The target is a SET domain-containing protein from Paramecium.

Target sequence: MKSDYLQLFTKQSSIPNSGLGVFAKNDISKGQILVEYRGKIINAKYSWAQCFMLEDRMLQINEKYSVIGRSLSSRFNDIVRFGLLTPQEEQNLNFGIFPFHEHLKHNVELSIKYDKAFLVASKNVKAGEELFFDYSFSYWKSFYDQMKAYKGENFFEYWEQQKQKPTPEHYVICDSDMLKLQIIDGKVYSKSTIQCGEIITECRGKYFDTEQPGRINLKLDNLFLRLNRLNNAILQNKAEQKADLNAELVLEDKKFFIKALTLITKGQGIFVENNFSY

Starting minibinder: MKYGDVSFEAFIEFTKRMEKAEKKEKEGKLTEEDVQKLLKQLIALFKKYKIKLDPKELADFLEVYFFG

In silico complex, binder last:
Amino acid sequence: MKSDYLQLFTKQSSIPNSGLGVFAKNDISKGQILVEYRGKIINAKYSWAQCFMLEDRMLQINEKYSVIGRSLSSRFNDIVRFGLLTPQEEQNLNFGIFPFHEHLKHNVELSIKYDKAFLVASKNVKAGEELFFDYSFSYWKSFYDQMKAYKGENFFEYWEQQKQKPTPEHYVICDSDMLKLQIIDGKVYSKSTIQCGEIITECRGKYFDTEQPGRINLKLDNLFLRLNRLNNAILQNKAEQKADLNAELVLEDKKFFIKALTLITKGQGIFVENNFSY
Amino acid sequence: MKYGDVSFEAFIEFTKRMEKAEKKEKEGKLTEEDVQKLLKQLIALFKKYKIKLDPKELADFLEVYFFG
């Protein structure tokens, strides 16, 4: 996970007025995984929400789920020249043609594996080169339609301002981590290998002024965090022996994380040493 | 729902409120009370702009969006 961000950095894009872009820190080989497209997992039945969300770099990962990007992965630029179109350019949309910067080429492609979206180098890339991800015609057409629906209300200017948002380089723990874990009969198991010291998940839930019955509560300042379904199941998963403990609950920067204490293999249960329970 | 059903003003008001809640979420300070307040604000927003969406669907979306 963290090693993906060691290969990448952000700076002003080579595309004029596009804000920040993602660049190769080192030489990258074709086929190399750059990053998982991380963010909030949204069921496709909530597609109506896209009418209300701008920073929605939503990628469909299967028929049921999409990911709304909330990480460095959402800062990869396309080579498309987005903006107000000429009448001829608008006609060209009927043929699946969106204007693009002719001197630029895509060097990143999407790979869907195990219900996760990965951005993968589609060719060899030299250190210092900008990484360009093909968003698809459908993405740009939909976004253009949104802009037209709001014509005369400065949607394009608002969008340009949002492209300047800081990159959350260290916000790597997101809801897509549920794709690494599964709940079977109230217990949590790993779906993949987790390295010793790796962050398994961020603990999320609802905060209350008082301790809530029926769930594990974590205290932060004067509030009690009532855990969501996944994290409650993890922390309720009692080890039969001390030797079975393979993860710990840690507090970092006012967030609770579950961190692996050992190598955790595929199919192994997650058993957490909880030092913060109230 | 289609883009033409939502005005730019409604879009901006919705996104600003979601961003405020997301900031609290990132800081680990988002509570159920915050989300219930947000829900009431968004229901009022949809009524103000005559946007037809089942309040239960909005509530369910917010639960999934912030709490998984």
């Amino acid at each position: 996970m963290k090693s993906d961000y060691l290969q990448l950095f952000t700076k002003q894009s080579s595309i004029p007025n596009s804000g920040l872009g993602v660049f190769a820190k080192n030489d990258i080989s074709k086929g190399q995984i750059l990053v998982e497209y991380r963010g909030k997992i949204i069921n496709a039945k909530y597609s109506w929400a896209q009418c209300f969300m701008l920073e929605d770099r939503m990628l469909q990962i299967n028929e049921k789920y999409s990911v709304i990007g909330r990480s460095l992965s959402s800062r990869f630029n396309d080579i498309v020249r987005f903006g107000l179109l000429t009448p001829q350019e608008e006609q060209n949309l009927n043929f699946g043609i969106f204007p693009f910067h002719e001197h630029l080429k895509h060097n990143v492609e999407l790979s869907i594996k195990y219900d996760k979206a990965f951005l993968v180098a589609s060719k060899n890339v030299k250190a210092g080169e900008e990484l360009f991800f093909d968003y698809s015609f459908s993405y740009w057409k939909s976004f253009y339609d949104q802009m037209k629906a709001y014509k005369g209300e400065n949607f394009f200017e608002y969008w340009e301002q949002q492209k300047q948002k800081p990159t959350p380089e260290h916000y790597v723990i997101c809801d897509s981590d549920m794709l690494k874990l599964q709940i079977i009969d109230g217990k949590v198991y790993s779906k993949s290998t987790i390295q010793c010291g790796e962050i398994i998940t961020e603990c999320r839930g609802k905060y209350f002024d008082t301790e809530q019955p029926g769930r594990i509560n974590l205290k932060l300042d004067n509030l009690f965090l009532r855990l969501n379904r996944l994290n409650n199941a993890i922390l309720q998963n009692k080890a039969e022996q001390k030797a079975d403990l393979n993860a710990e609950l840690v507090l970092e920067d006012k967030k609770f994380f579950i961190k692996a204490l050992t190598l955790i293999t595929k199919g192994q249960g997650i058993f957490v040493e909880n030092n913060f329970s109230y | 729902m289609k883009y033409g059903d939502v005005s730019f003003e409604a879009f901006i008001e919705f996104t600003k409120r979601m961003e405020k809640a997301e900031k609290k979420e990132k800081e680990g300070k988002l509570t159920e009370e915050d989300v219930q307040k947000l829900l009431k604000q968004l229901i009022a927003l949809f009524k103000k702009y005559k946007i037809k969406l089942d309040p239960k669907e909005l509530a369910d979306f917010l639960e999934v969006y912030f709490f998984g």

All structures and binding outcomes here are computed, not measured.

## Candidate 1

Problem: How does F11I+E27F+E32Y compare with the template, our best design so far, which for now is the starting one?

Solution: It is expected to hurt badly, and no reliable pose emerges. In the template, binder Phe11 lies against a largely hydrophobic target patch including Phe52, Leu54 and Tyr150, while Glu27 and Glu32 make no lasting contact. Branched isoleucine may fit poorly, but the two new aromatics could also be responsible.

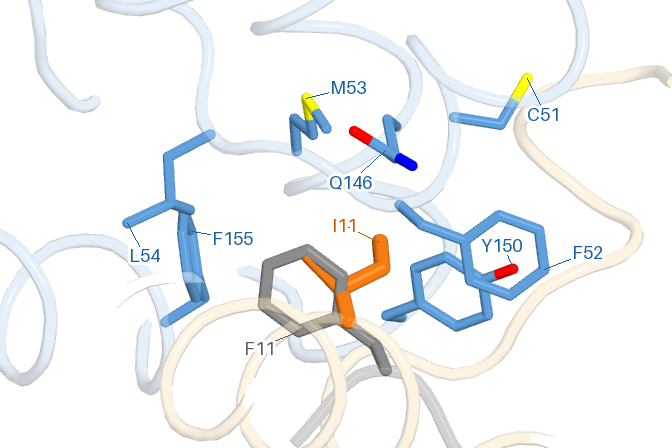
F11I beside target Phe52, Leu54 and Tyr150, with the old side chain gray, the new one orange and target residues blue. These views use one predicted model apiece and draw its polar contacts as dashes; only those that persist from model to model count as bonds in the text.

## Candidate 2

Problem: What does F11A+K26Y+F67Y do?

Solution: This set is expected to help, and becomes the template. Binder Ala11 still touches target Phe52, Leu54 and Tyr150, and Thr15 gains hydrogen bonds to the target backbone, perhaps because the smaller side chain lets helix 1 settle. Binder Tyr26 trades lysine's contact with target Tyr171 for Glu169, His170 and Ile173. Binder Tyr67 rests on target Gly205 and Lys206, where phenylalanine only grazed Asn228. Any of the three could contribute.

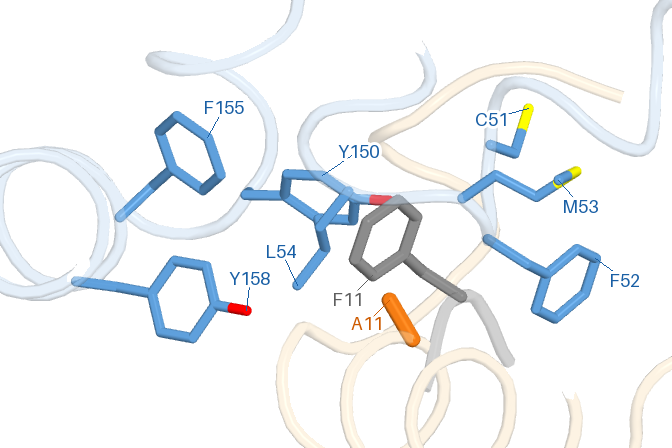
F11A with target Phe52, Leu54, Tyr150 and Phe155.

## Candidate 3

Problem: How does K2I+F8Y+Y67R fare?

Solution: Expect it to hurt considerably. The binder shifts, and its Arg67 loses tyrosine's contacts with target Gly205 and Lys206, plausibly through repulsion from that lysine. Binder Tyr8 keeps target Tyr150 and Tyr158 but exchanges Phe155 for Leu54. Position 2 had little contact to lose.

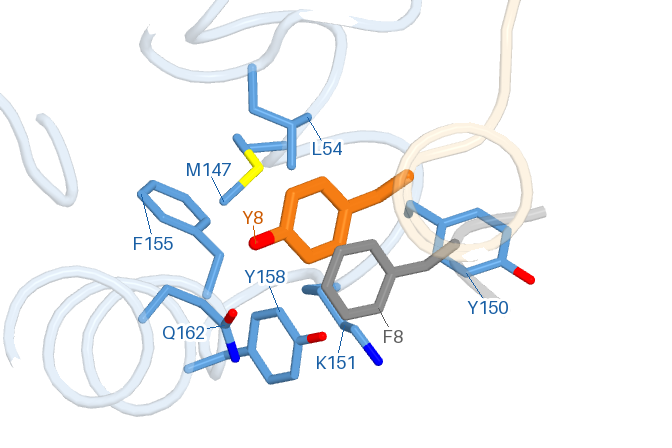
F8Y among target Leu54, Tyr150, Phe155 and Tyr158.

## Candidate 4

Problem: What comes of Y3F+K23Q+Y26T?

Solution: These edits are expected to hurt a great deal. Binder Phe3 retains most of tyrosine's packing, and Lys23 was only marginally involved. The clearest loss is at binder position 26, where threonine seems too short to reach target Glu169, His170 and Ile173.

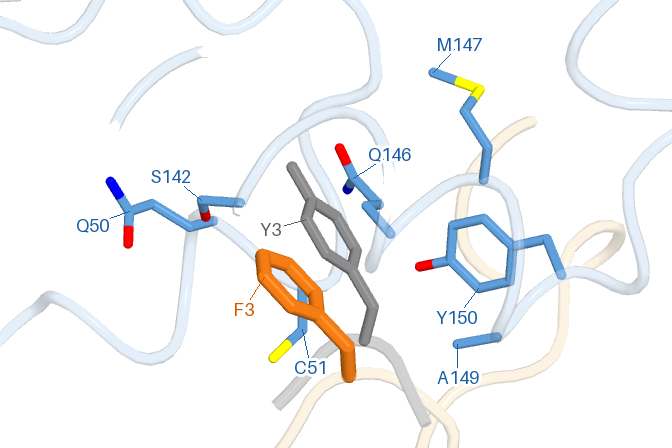
Y3F near target Gln50, Cys51 and Gln146.

## Candidate 5

Problem: Does A11K+E57D+Y67F help or hurt?

Solution: It is expected to hurt, and the pose moves. Binder Lys11 brings a charge to the hydrophobic patch around target Phe52 and Leu54. Asp57, one carbon shorter than glutamate, loses the binder's hydrogen bond to target Trp48. Either could matter, while binder Phe67 keeps its predecessor's packing.

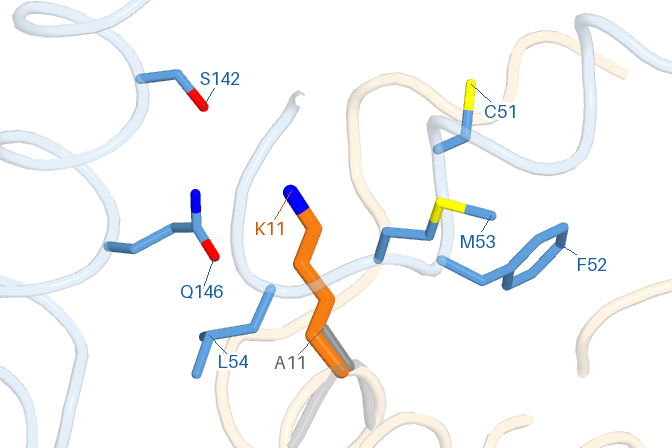
A11K by target Phe52, Met53 and Leu54, with the old binder overlaid on the new pose.

## Candidate 6

Problem: What about G4S+K16E+Y49H+V64E?

Solution: The combination is expected to help, so it is our new template. In helix 3, binder Val64 touched target Ile42. Glu64 instead packs against target Tyr46 and hydrogen-bonds to the backbone of Asn43, something valine's side chain cannot do. Binder Tyr3 also gains a hydrogen bond to target Arg57. The other edited residues make no consistent contact, so Glu64 is a plausible but unproven cause.

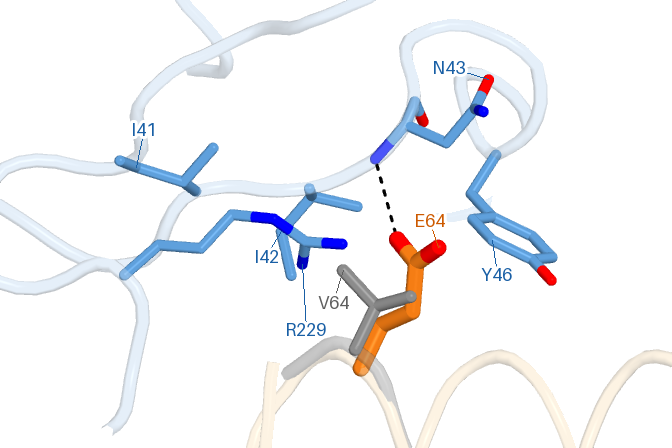
V64E beside target Ile42, Asn43 and Tyr46.

## Candidate 7

Problem: Where does F8L+F14N+G28V+Y65K lead?

Solution: It is expected to hurt severely, with no dependable pose. Three binder aromatics go at once: Phe8 from target Phe155 and Tyr158, Phe14 from Phe52, and Tyr65 from Lys40, Ile42, Ile68 and Arg70. Valine might also strain the loop where binder Gly28 hydrogen-bonds to target Lys255.

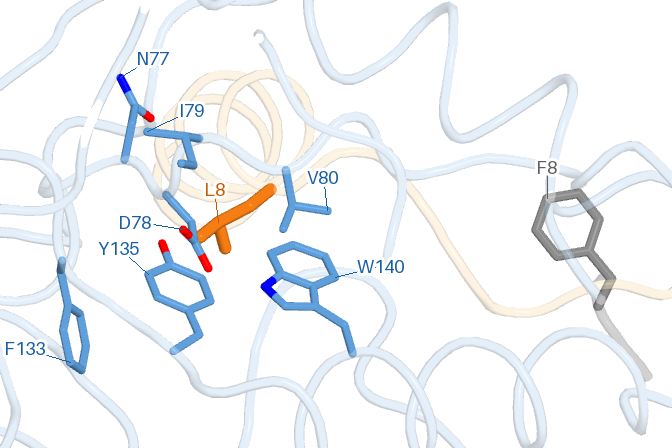
F8L overlaid on the earlier pose, with target Ile79, Val80, Phe133 and Trp140 drawn.

## Candidate 8

Problem: What follows from E19M+E57T+E64K+Y67L?

Solution: We expect this to hurt sharply, and the binder cannot be placed with confidence. The edits replace binder Glu57 and Glu64, which hydrogen-bond to target Trp48 and Asn43, along with Glu19 and Tyr67, which lie against His170 and Lys206. Losing so many polar partners could explain it.

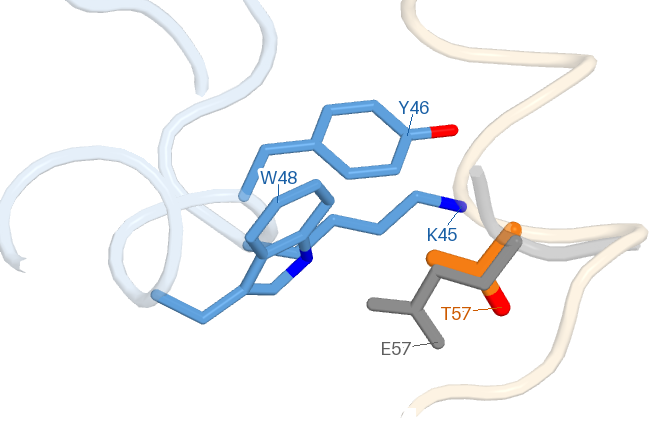
E57T overlaid on the earlier pose, near target Lys45, Tyr46 and Trp48.

## Candidate 9

Problem: How does helix 3 take E57L+E64W+Y65D?

Solution: These changes are expected to hurt substantially. Binder Trp64 spreads across target Ile41, Ile42, Asn43 and Tyr46, but the hydrogen bonds from positions 57 and 64 disappear. Binder Asp65 forms a salt bridge with target Lys40 while giving up tyrosine's packing and its bond to Arg70. The new contacts apparently cannot replace the old.

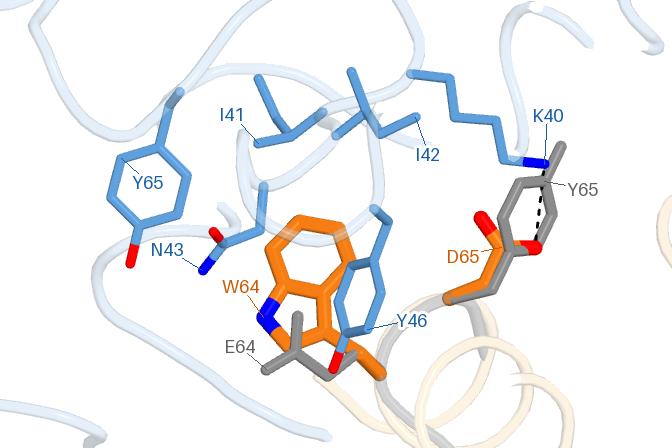
E64W+Y65D by target Lys40, Ile42, Asn43 and Tyr46, with the old binder overlaid on the new pose.

## Candidate 10

Problem: What is the effect of E22G+E25L+F46M?

Solution: The trio is expected to hurt. Binder Glu22 and Glu25 lose their salt bridges to target Arg70 and Lys40 respectively, a likely cost, and glycine may loosen helix 1. In helix 2, binder Met46 still meets target Phe52.

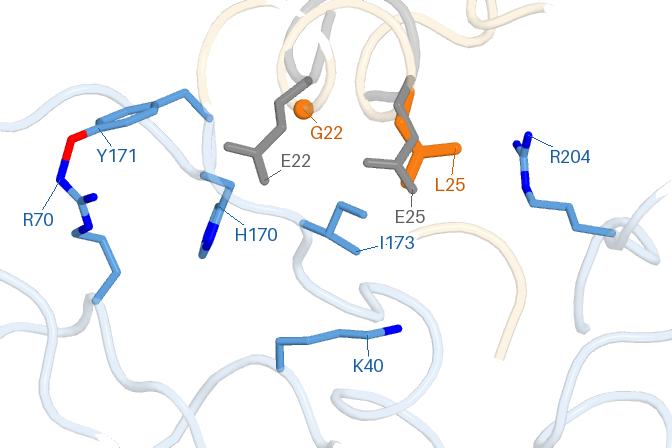
E22G+E25L facing target Lys40, Arg70, His170 and Ile173.

## Candidate 11

Problem: How does V6L+F61N+E63Y perform?

Solution: It is expected to hurt heavily and yields no trustworthy pose. Binder Phe61 sat among target Ile42, Tyr46, Trp48 and Ala49, probably a poor home for small, polar asparagine. Tyrosine cannot reproduce binder Glu63's salt bridges to target Lys206 and Arg226. Leucine also enlarges binder Val6, which touched target Cys51 and Phe52.

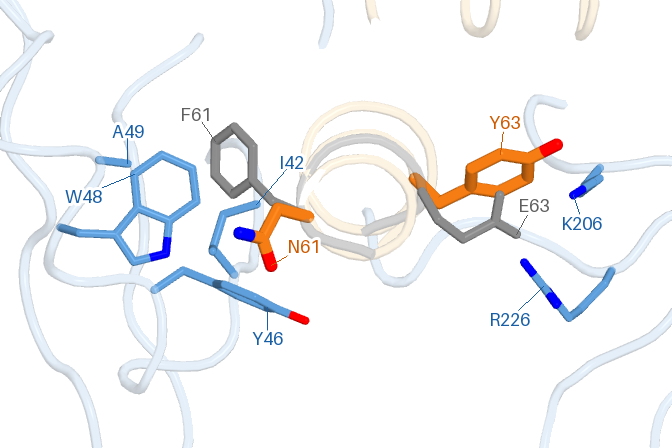
F61N+E63Y overlaid on the earlier pose, with target Tyr46, Trp48, Lys206 and Arg226.

## Candidate 12

Problem: What happens with A11F+E19W+I51V?

Solution: Together they are expected to hurt. Binder Phe11 reaches more of the target than alanine did, and Trp19 moves from glutamate's partner, target His170, to Tyr171. However, binder Val51 only brushes target Phe52, which isoleucine packed against, and Tyr3 loses its bond to target Arg57. Extra bulk need not mean a better fit.

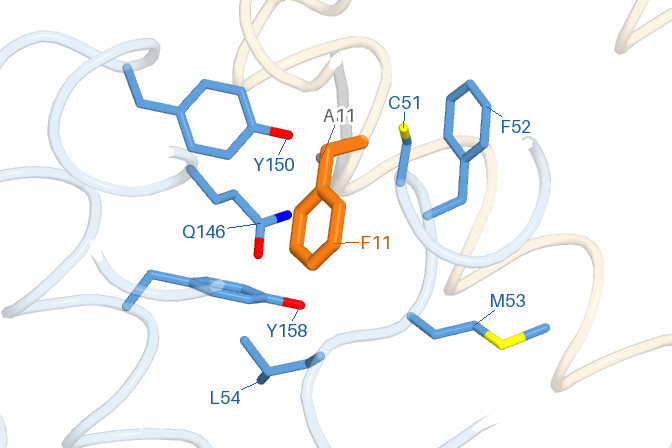
A11F against target Phe52, Met53, Leu54, Tyr150 and Tyr158.

## Candidate 13

Problem: How does M1K+E19K+F61R+E63K turn out?

Solution: Expect it to hurt greatly, with no credible pose. Binder Met1 and Phe61 both packed against target Trp48, and both become charged. Binder position 63 turns positive where it paired with target Lys206 and Arg226, inviting repulsion. Binder Glu19, beside target His170, also reverses charge.

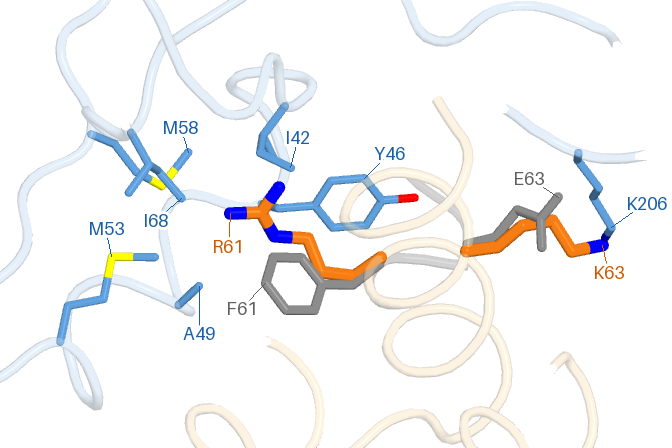
F61R+E63K overlaid on the earlier pose, near target Ile42, Tyr46 and Lys206.

## Candidate 14

Problem: What does F8L+A11G+T15S+Y67F bring?

Solution: This candidate is expected to hurt. Binder Leu8 keeps much of phenylalanine's packing, and Ser15 preserves the hydrogen bond to target Phe52's backbone. But binder Gly11 scarcely reaches target Phe52 and Leu54, suggesting alanine's methyl is useful. Binder Phe67 touches target Gly205 instead of Lys206 and Arg226.

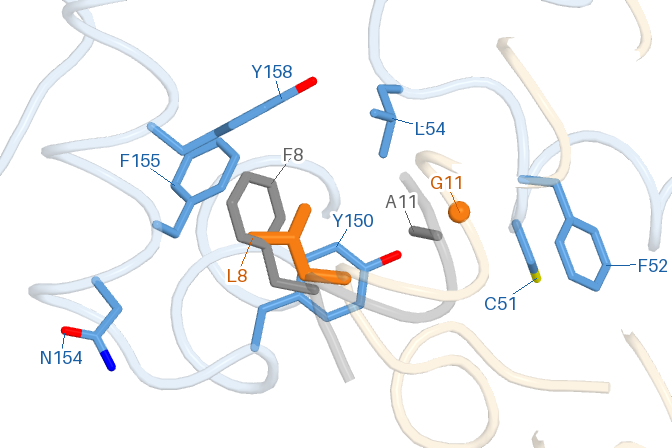
F8L+A11G with target Phe52, Leu54, Phe155 and Tyr158.

## Candidate 15

Problem: How does V6I+E25Y+F61I compare?

Solution: It is expected to hurt markedly. Binder Ile61 stays hydrophobic but no longer reaches target Ile42. Binder Tyr25 gains a hydrogen bond to target Asn228 while forfeiting the Lys40 salt bridge, and Ile6 swaps target Cys51 for Tyr150. Shape and charge may both matter here.

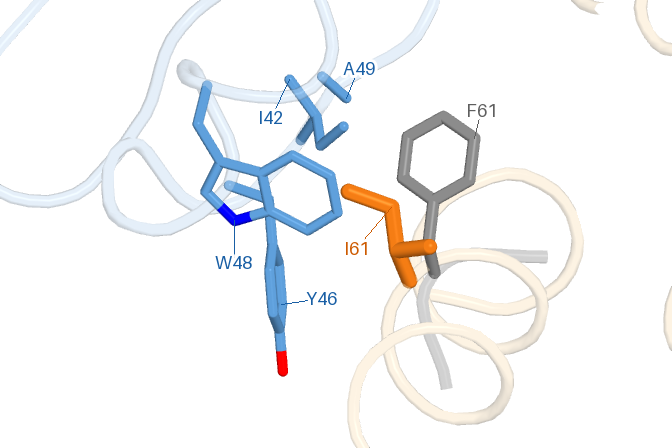
F61I among target Ile42, Tyr46, Trp48 and Ala49.

## Candidate 16

Problem: What results from E32I+E63A+Y67F?

Solution: These edits are expected to hurt by a wide margin. In the template, all three binder residues meet target Lys206, both glutamates through salt bridges. Now the pose shifts and none holds a contact, suggesting this basic patch needs acidic partners.

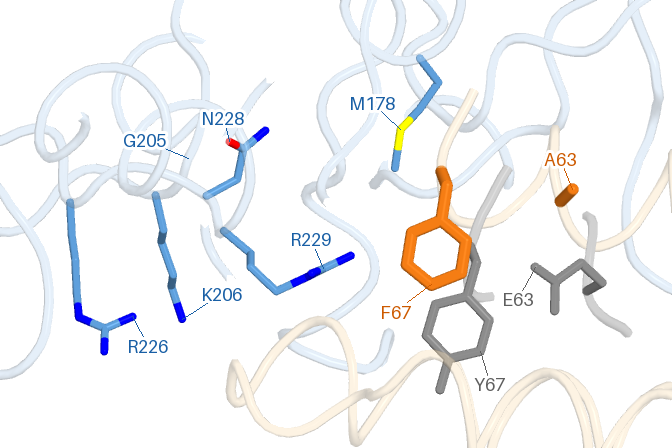
E63A+Y67F near target Gly205, Lys206 and Arg226.

## Candidate 17

Problem: What does S4D+E22N+Y26K change?

Solution: It is expected to hurt. Binder Asn22 still touches target Arg70 but, being neutral, cannot form the salt bridge. Of tyrosine's target partners, binder Lys26 keeps only His170. Both losses plausibly count, while binder Asp4 merely grazes target Ala149.

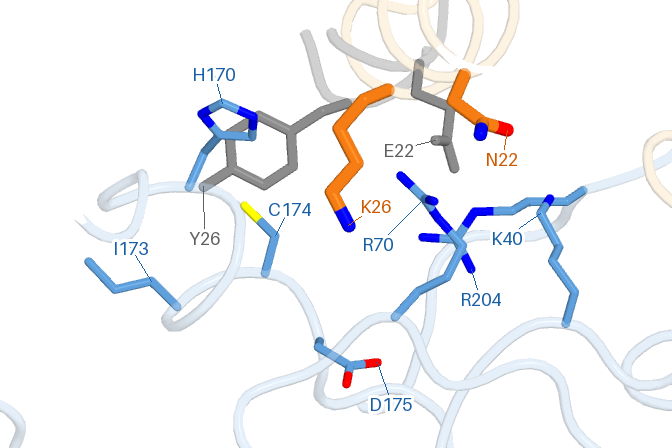
E22N+Y26K beside target Arg70, His170 and Ile173.

## What this target wants

The best design is candidate 6, carrying G4S+F11A+K16E+K26Y+Y49H+V64E+F67Y. It is predicted to bind far better than the start, with a confidently modelled interface.

Final minibinder: MKYSDVSFEAAIEFTERMEKAEKKEYEGKLTEEDVQKLLKQLIALFKKHKIKLDPKELADFLEEYFYG

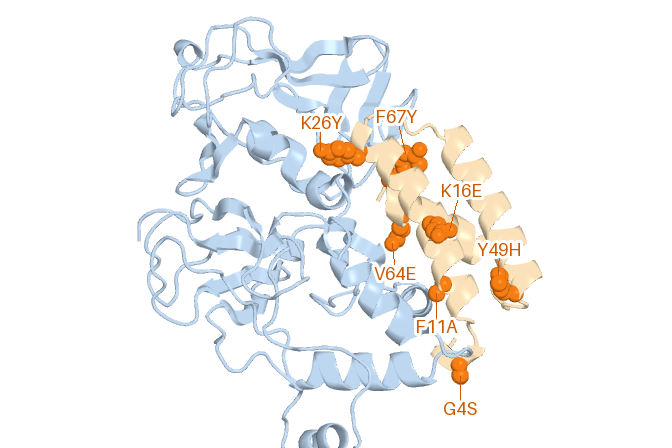
The final complex, with the target pale blue, the binder pale orange and side chains that differ from the start as orange spheres.

Because edits always came in groups, preferences at single positions are inferences. The predictions favor hydrophobic cover for target Phe52 and its neighbors, supplied by binder Met1, Val6, Phe14, Phe46 and Ile51, with a small alanine at position 11. They favor binder aromatics at 8 against target Phe155 and Tyr158, at 61 against Ile42 and Trp48, and tyrosines at 3, 26, 65 and 67.

They also favor binder glutamates: 22 and 25 for target Arg70 and Lys40, 32 and 63 for Lys206, and 57 and 64 for hydrogen bonds to Trp48 and the Asn43 backbone. They disfavor removing those acids, shrinking the aromatics at 26, 61 or 65, putting charges into the hydrophobic patches, and facing target Lys206 with another positive side chain.